Target: Cupin domain-containing protein, from Actinomycetota
Target sequence: MERWHLPSIEANGKREPRVLFSRPGCRAVLIDLNAGDELGAHRLHEHAVVEVVSGRLGLGVDGHDVECDAGTLLTFTPGETRSVRALEASRLLLLLAPWPGEGHFRDGEDADPKRMPANAAAPPLAP
Starting binder sequence: GIDDFRGYLIIYIKSKEDNKVYAYAIPLDSDEVYEVVLSKEFYDKNKDYLDYYFYKYLKELLQ

Structure prediction before any mutation:
């Protein structure tokens, strides 16, 4: 049995996500956000379960924020897109199941340049 | 945003404070976290292809 007390886990690098565990069928990730940080639209092949461990989130729904505070559990179906904004410094638990989801490796576009846009040769990611 | 792509969990955190995007990639079978910091301009211009760009960058870095 492994056990975590999520609120008391030390902050590490302010924003760097931390894998708590990965098991066949499930992955758990801890995400710390600063006030004003935003997780934009999500594109996952897994079901995502998010628990607000601390802080407060705004969820964009039809141009209106729905506020969620500590103890709130959110679920997203595969392919569901929602944005999440930290209204104050916040900590989230992200659970993904199944991990990996069925579509995670399914694309057929691997290594074929003709299927990439004209600018597929990317500049360095670090500005 | 939170994406899965070709064996990575990829997380983009947009920062209002410094107007940058902090991008993290976590392999399927590892707890290793890779970070790249993007300008908001680069993110906005390339967001449809960011997962692929990050993937290619990591493949070259880790070869």
């Amino acid at each position: 049995m492994e056990r975590w007390h999520l609120p008391s886990i030390e902050a590490n690098g302010k924003r760097e996500p931390r894998v708590l565990f990965s098991r066949p069928g499930c992955r758990a990730v801890l995400i710390d956000l600063n006030a004003g940080d935003e997780l934009g639209a999500h594109r996952l092949h897994e079901h995502a379960v998010v628990e607000v461990v601390s802080g407060r989130l705004g969820l964009g729904v039809d141009g209106h924020d729905v506020e969620c505070d500590a103890g709130t559990l959110l679920t997203f179906t595969p392919g569901e897109t929602r944005s999440v904004r930290a209204l104050e410094a916040s900590r989230l638990l992200l659970l993904l199941a199944p991990w990996p989801g069925e579509g995670h490796f399914r694309d057929g576009e691997d290594a074929d340049p003709k299927r990439m846009p004209a600018n597929a040769a990317a500049p360095p990611l670090a500005p | 945003g939170i994406d899965d792509f070709r064996g990575y969990l990829i997380i983009y955190i947009k920062s209002k404070e410094d107007n940058k995007v902090y991008a993290y990639a976590i392999p399927l079978d590892s707890d290793e976290v890779y970070e790249v910091v993007l300008s908001k301009e680069f993110y906005d211009k390339n967001k449809d292809y960011l997962d692929y760009y990050f993937y290619k960058y990591l493949k070259e870095l880790l070869q």

Every structure and every binding effect described here is computed; none has been measured.

## Round 1

The starting design is the first parent, and three swaps go into it: R6→K, K14→E and E35→P. R6, in a loop, shares backbone H-bonds with the target's H104 and forms a salt bridge with its D107. K14, on the second strand, pairs through its backbone with the target's E38 and also forms a salt bridge with it. E35 has no lasting contact with the target.

Together the swaps are predicted to improve binding, so this version becomes the parent. K6 keeps the backbone pairing but not the salt bridge, E14 now sits near a like charge on E38, and P35 still touches nothing. Elsewhere, L28 gains a backbone H-bond to the target's S22 and Y53 reaches P123. With salt bridges lost, the contacts don't readily explain the gain.

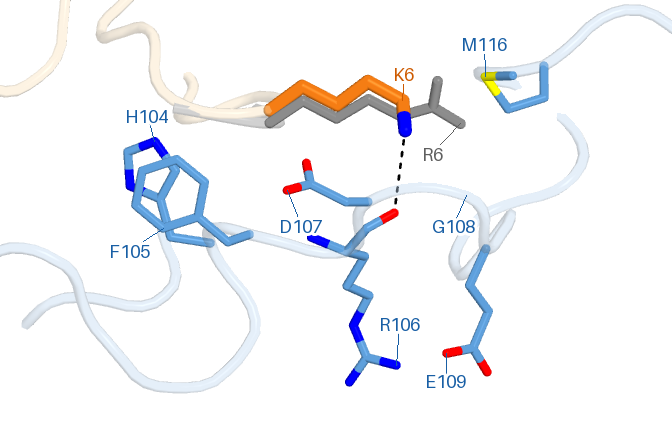
R6→K with the old side chain in gray, the new one in orange and the target's residues, including H104 and D107, in blue. Dashes in these pictures mark polar contacts in a single prediction; the text goes by what most predictions agree on, which may be fewer bonds.

## Round 2

The swaps are D4→Y, L9→Y and Y24→H. D4, on the first strand, pairs through its backbone with the target's R43, and its side chain H-bonds to H45. L9 lies against the target's L96 and W99. Y24 covers R15, E16 and P17, and H-bonds to the backbone of K14.

Predicted binding is far weaker, and the parent stays. Y4 still rests on H45 and H104 but loses all of D4's H-bonds. Y9 keeps its neighbors and adds L44; H24 no longer lies against R15. The binder's I2 also loses its backbone H-bonds to the target. A likely factor is the loss of a small, charged side chain at position 4, though three swaps came together.

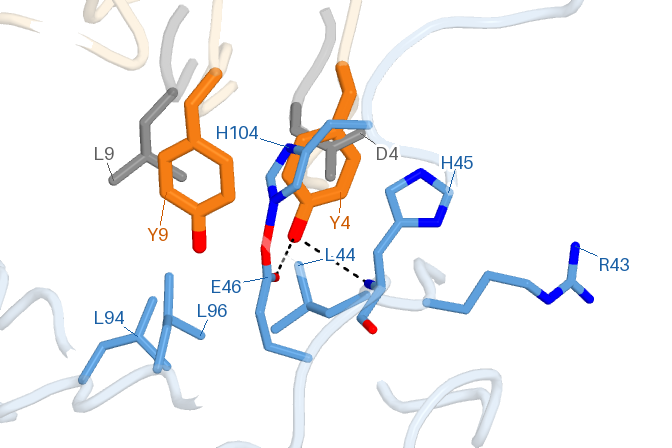
D4→Y and L9→Y, with the target's L44, H45, L96 and H104 among the residues drawn.

## Round 3

Next come D3→V, D31→N and Y52→W. D3 lies along the target's R43 and H-bonds to its backbone. D31, in a loop, touches V19, and Y52, on the second helix, covers M116 and P117.

The modelled interface deteriorates, and the parent is kept. V3 only grazes R43 and L44, N31 holds its place against V19, and W52 trades P117 for P113 while staying on M116. Valine's side chain can't H-bond, which probably costs something at position 3, but the other swaps may contribute.

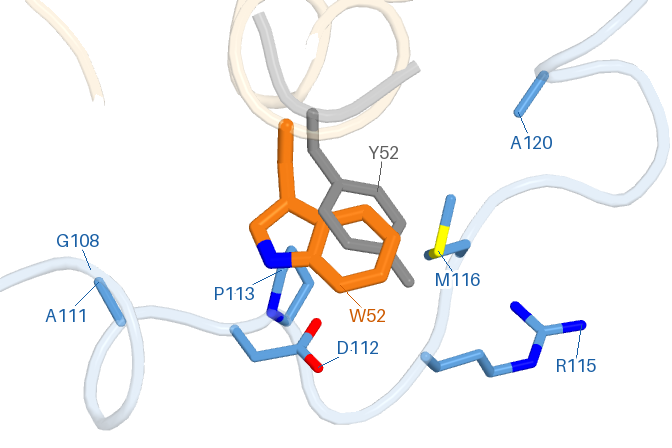
Y52→W, with the target's P113 and M116 among the residues drawn.

## Round 4

Position 3 changes again, in D3→T, alongside I11→V and L28→K. D3 has the contacts just described. I11 sits on the target's P17. L28, in a loop, makes backbone H-bonds to S22, R27 and W99, while its side chain lies against W99, P100 and F105.

This set is predicted to impair binding, so the parent carries on. T3 and V11 keep the contacts of the residues they replace. K28 keeps only the backbone H-bond to R27 and the touch on F105. A positive side chain beside the target's R27 is a plausible drawback, though the swaps weren't tested apart.

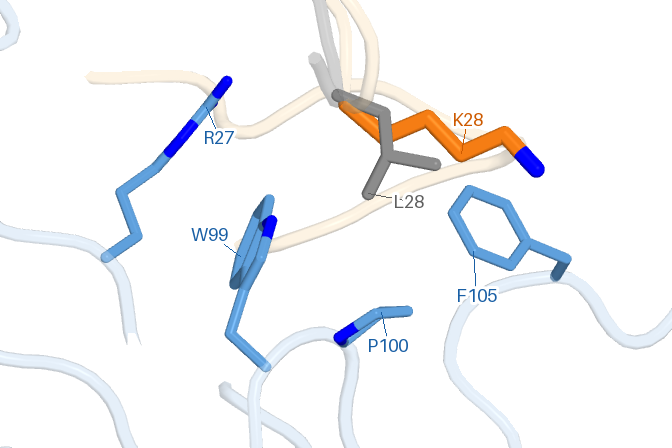
L28→K, with the target's R27, W99, P100 and F105.

## Round 5

The swaps are G1→S, S30→I and L38→I. G1 grazes the target between L39 and H42, S30 gives a backbone H-bond to R27, and L38 is lightly in touch with A126.

Predicted binding is weaker, and the parent remains. S1 touches nothing, I30 keeps the backbone H-bond, and I38 moves onto P124. The whole binder shifts: I2 loses L39 and H42, while Y12 comes to pair with the target's G40. The shift may matter more than any local contact, but nothing shows which swap causes it.

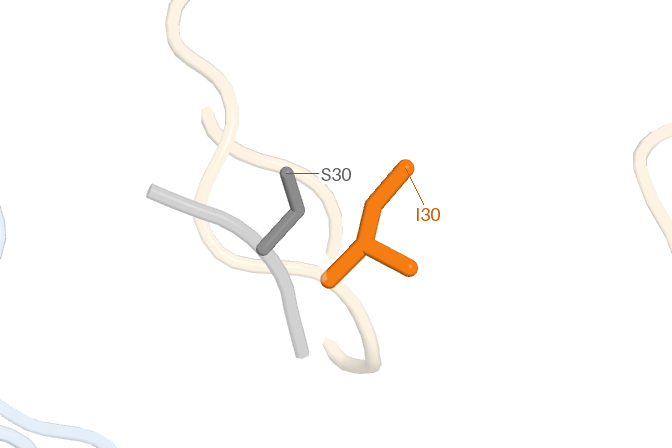
S30→I, with no target residue close enough to be drawn.

## Round 6

Four swaps arrive together: D4→E, F5→Y, E14→P and V37→I. D4 still has its backbone pairing with R43 and its H-bonds to H45. F5 rests on the target's R115, E14 pairs with E38 through its backbone, and V37 grazes the target's tail at A126 and P127.

The modelled interface deteriorates badly; the parent is unchanged. E4 keeps the H-bonds to H45 and adds one to H104, but the backbone pairing with R43 is gone. Y5 leaves R115 and just brushes D110. P14 keeps its pairing, and I37 stays near A126. Since E4 has the same charge as D4, its extra length may be what fits poorly, if position 4 is to blame.

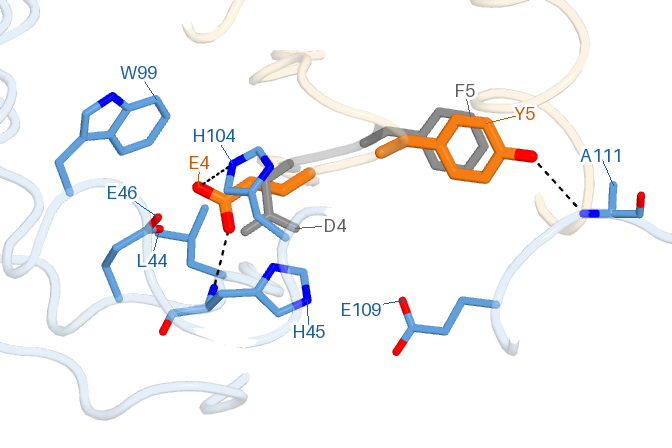
D4→E and F5→Y, with the target's H45, W99, H104 and E109 among the residues drawn.

## Round 7

Here D4→M joins K6→R and Y22→F. D4's contacts are as before. K6 pairs through its backbone with the target's H104, and Y22, on the third strand, lies against R15.

The set is predicted to impair binding, and the parent holds. M4 sits on L44, W99 and H104 but gives up every H-bond D4 made. R6 drifts to a light touch on H104, D110 and A111, without the backbone pairing. F22 still covers R15. Methionine's uncharged side chain can't replace the polar contacts to H45, a likely part of the loss.

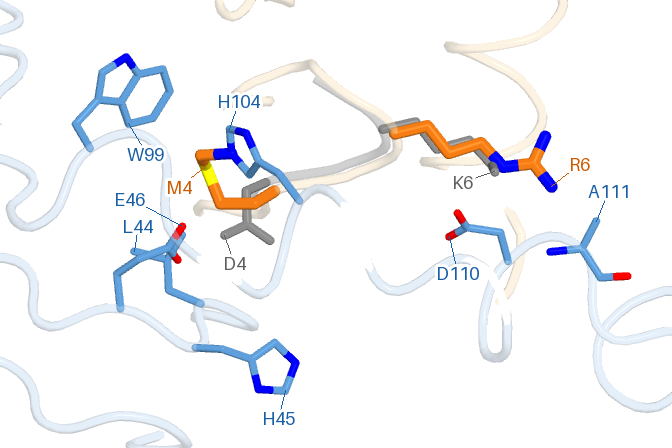
D4→M and K6→R, with the target's L44, H45, W99 and H104 among the residues drawn.

## Round 8

The swaps are I2→N, E17→M and D29→S. I2 nestles among the target's L39, H42, L44 and L94 and makes backbone H-bonds to H42 and R43. E17 grazes R15 and N34, and D29 grazes R27.

Predicted binding is weaker, so the parent stays. None of the three new residues keeps a lasting contact. The binder shifts, and D3 and D4 lose their H-bonds to R43. Polar asparagine probably suits the greasy surroundings of position 2 poorly, though the swaps can't be separated.

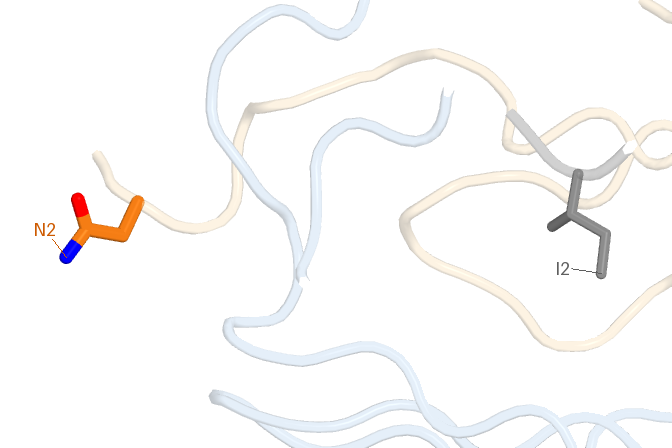
I2→N, with the old binder laid onto the new pose and no target residue close enough to be drawn.

## Round 9

Four swaps go in: L9→Q, Y24→F, L28→D and Y52→E. L9 rests on the target's L96 and W99, Y24 covers R15, E16 and P17, L28 lies against W99, P100 and F105, and Y52 touches M116 and P117.

The modelled interface improves, and this version becomes the parent. Q9 stays on W99 and H-bonds to R27. F24 keeps all three neighbors without the tyrosine's H-bond. D28 holds its backbone H-bonds and adds a side-chain H-bond to H104; E52 keeps only M116. D4, F5 and K6 now all meet F105, though I2 loses its backbone H-bonds. Polar side chains finding polar partners at 9 and 28 may help, but the credit is shared.

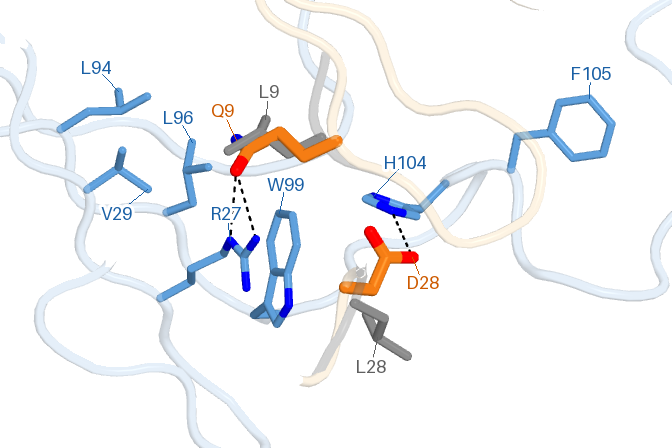
L28→D and L9→Q, with the target's R27, W99 and H104 among the residues drawn.

## Round 10

Into the new parent go I2→E, K6→R, Y12→F and F24→Y. I2 now lies against the target's H42 and L44. K6 pairs through its backbone with F105, Y12 grazes E38 and L39, and F24 covers R15, E16 and P17.

Predicted binding falls sharply, and the parent is retained. E2 and R6 have no lasting contact. F12 pairs with G40 and meets H42, while Y24 loses R15. The binder shifts, and D4 loses H45, H104 and F105. A charged residue in the greasy spot at position 2 is a reasonable suspect, but not an isolated one.

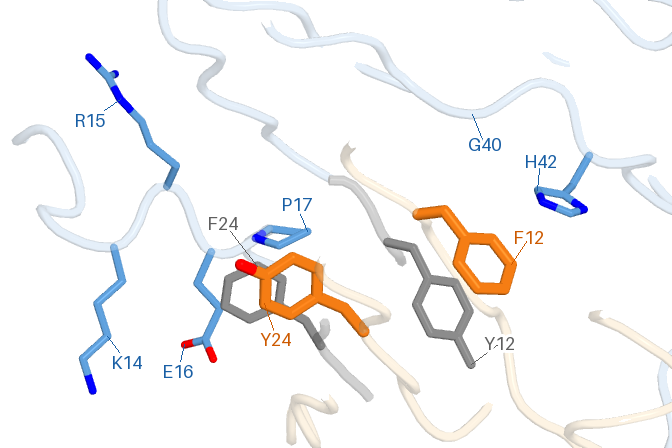
F24→Y and Y12→F, with the target's R15, E16, P17 and H42 among the residues drawn.

## Round 11

The swaps are D3→E, Q9→I, Y12→I and F24→R. D3 now forms a salt bridge with the target's R115, and Q9 H-bonds to R27 beside W99. Y12 and F24 are as in the last round.

The set is predicted to impair binding severely, leaving the parent in place. E3 loses the salt bridge, and I9 loses R27 but lies against L96 and W99. I12 pairs with G40. R24 H-bonds to the backbone of K14 and R15 but no longer covers R15. The binder shifts here too. Placing a positive charge near the target's R15 probably doesn't help.

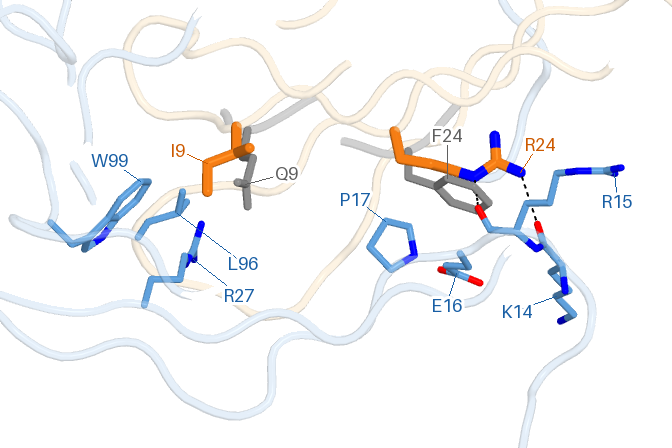
F24→R and Q9→I, with the target's R15, P17, R27 and W99 among the residues drawn.

## Round 12

D4→E returns, with Y22→M, F24→L and V36→F. D4 now H-bonds to the target's H45 and to the backbone of F105. Y22 and F24 both lie against R15, and V36 grazes L125.

Predicted binding is far weaker, and the parent stands. The model finds no reliable placement for this variant, so its new contacts can't be read. Two aromatic rings beside R15 are lost at once, which may matter, but so may the change at position 4.

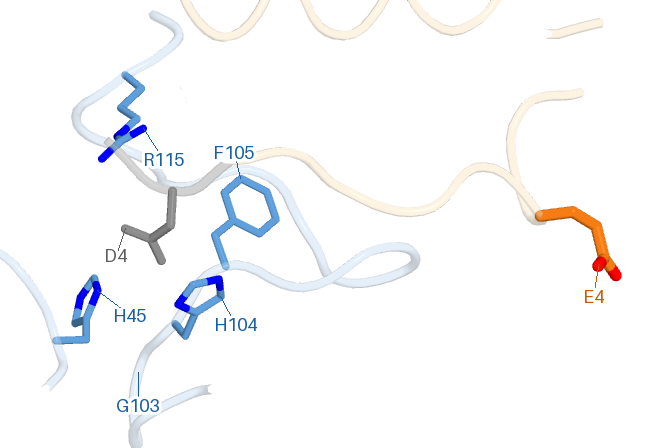
D4→E, with the variant laid onto the earlier design's pose near the target's H45, H104, F105 and R115.

## Round 13

The swaps are S30→W, D51→Y and Y53→N. S30 gives its backbone H-bond to the target's R27, D51 on the second helix forms a salt bridge with R115, and Y53 rests on P123.

The modelled interface deteriorates greatly; the parent doesn't change. W30 lies against V19 and S22 but loses the H-bond, Y51 turns to R43, and N53 touches nothing lasting. The binder shifts, and I2 loses H42 and L44. Bulky tryptophan in place of small serine may force some of this movement.

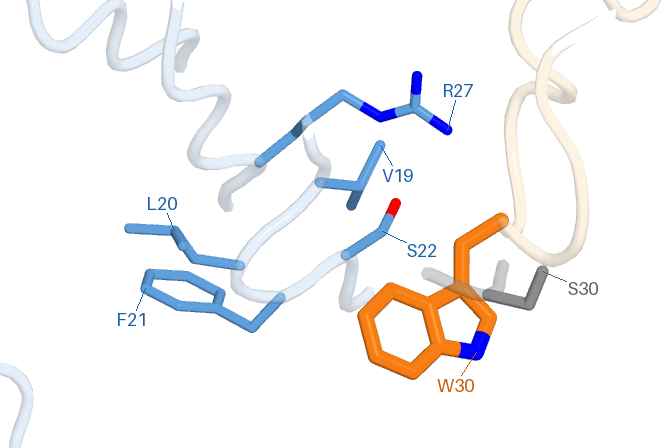
S30→W, with the target's V19, S22 and R27 among the residues drawn.

## Round 14

This round combines F5→Y, G7→I, Y22→F and F24→W. F5 rests on the target's F105, G7 pairs with F105 through its backbone, and Y22 and F24 flank R15.

Predicted binding drops by a wide margin, so the parent persists. No trustworthy placement emerges, and the new contacts stay unknown. Both residues near R15 remain aromatic, so losing aromaticity can't be the reason; the added bulk at positions 7 and 24 is one possibility.

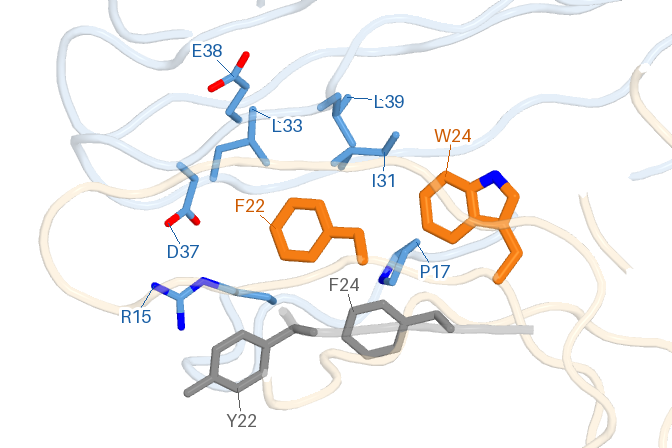
F24→W and Y22→F, with the variant laid onto the earlier design's pose near the target's R15, P17 and L33.

## Round 15

The swaps are I13→P, Y22→F and D48→H. I13, on the second strand, lies against the target's R15, L33 and D37. Y22 covers R15, and D48 grazes R115.

The set is predicted to impair binding severely, and the parent remains. Again the model can't place the binder dependably. Proline lacks the backbone hydrogen that strands use for pairing, so I13→P is a likely source of trouble, though not a proven one.

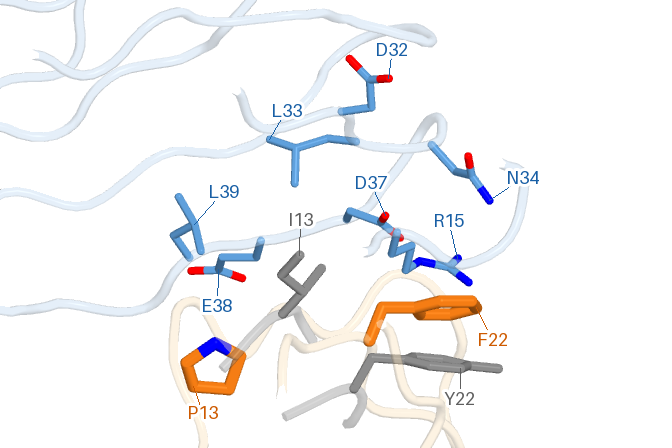
I13→P and Y22→F, with the variant laid onto the earlier design's pose near the target's R15, L33 and D37.

## Round 16

The swaps are F24→M, L38→A, D48→L and Y55→F. F24 covers the target's R15, E16 and P17. The other three only graze it: L38 at L125, D48 at R115 and Y55 at D107.

Predicted binding is far weaker, and the parent is kept. The variant has no dependable placement, so its contacts offer no explanation. Losing the aromatic ring at position 24 may contribute.

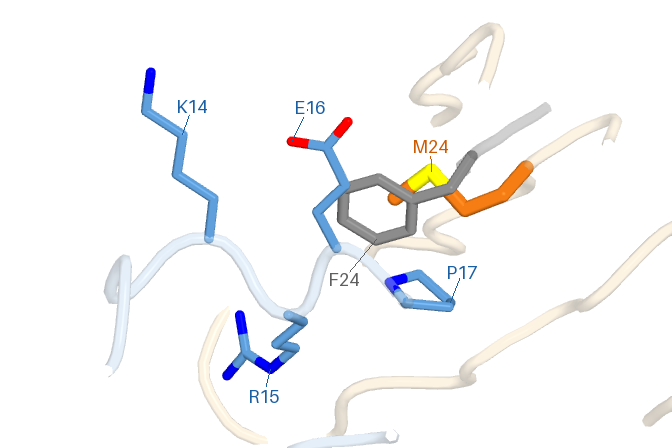
F24→M, with the target's K14, R15, E16 and P17.

## The final design

The best design is the version from round 9, carrying R6→K, K14→E, E35→P, L9→Q, Y24→F, L28→D and Y52→E. Its predicted binding is far stronger than the starting design's.

Final binder sequence: GIDDFKGYQIIYIESKEDNKVYAFAIPDDSDEVYPVVLSKEFYDKNKDYLDEYFYKYLKELLQ

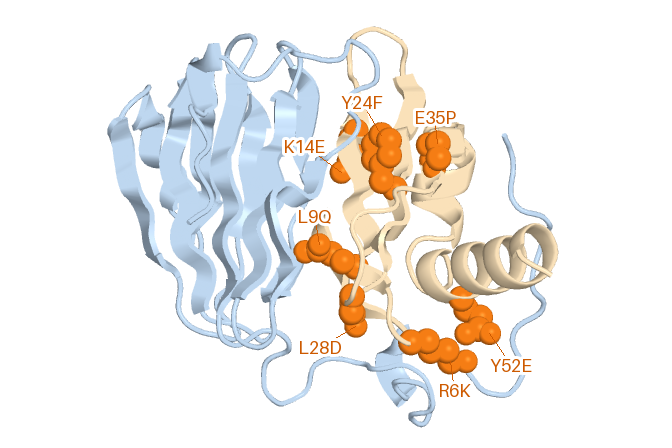
The whole final complex, with the target in pale blue, the binder in pale orange and the side chains that differ from the start as orange spheres.

## What this target wants from a binder

The predictions favor a first strand with a greasy residue at position 2, beside the target's H42 and L44, followed by aspartates at 3 and 4, near its R115 and H45. Every set that changes one of these three loses, including those that put glutamate at 3 or 4, so charge alone doesn't seem to be enough.

Near the target's R27, W99 and H104, the favored pair is glutamine at 9 and aspartate at 28. They arrived together, so their separate worth is unknown. Lysine at 28 came with a loss, as did tyrosine and isoleucine at 9.

Position 24 sits over the target's R15, E16 and P17 and favors phenylalanine. Tyrosine served earlier parents, but the sets bringing in histidine, arginine, leucine, tryptophan or methionine all lose. Position 6 favors lysine, whose backbone pairs with the target; returning to arginine loses both times, always in company.

The predictions advise against polar or charged residues at 2, a positive charge at 24 or 28, large side chains at 30, and proline at 13. Because swaps were always grouped, each of these is a lead to test singly, not a rule.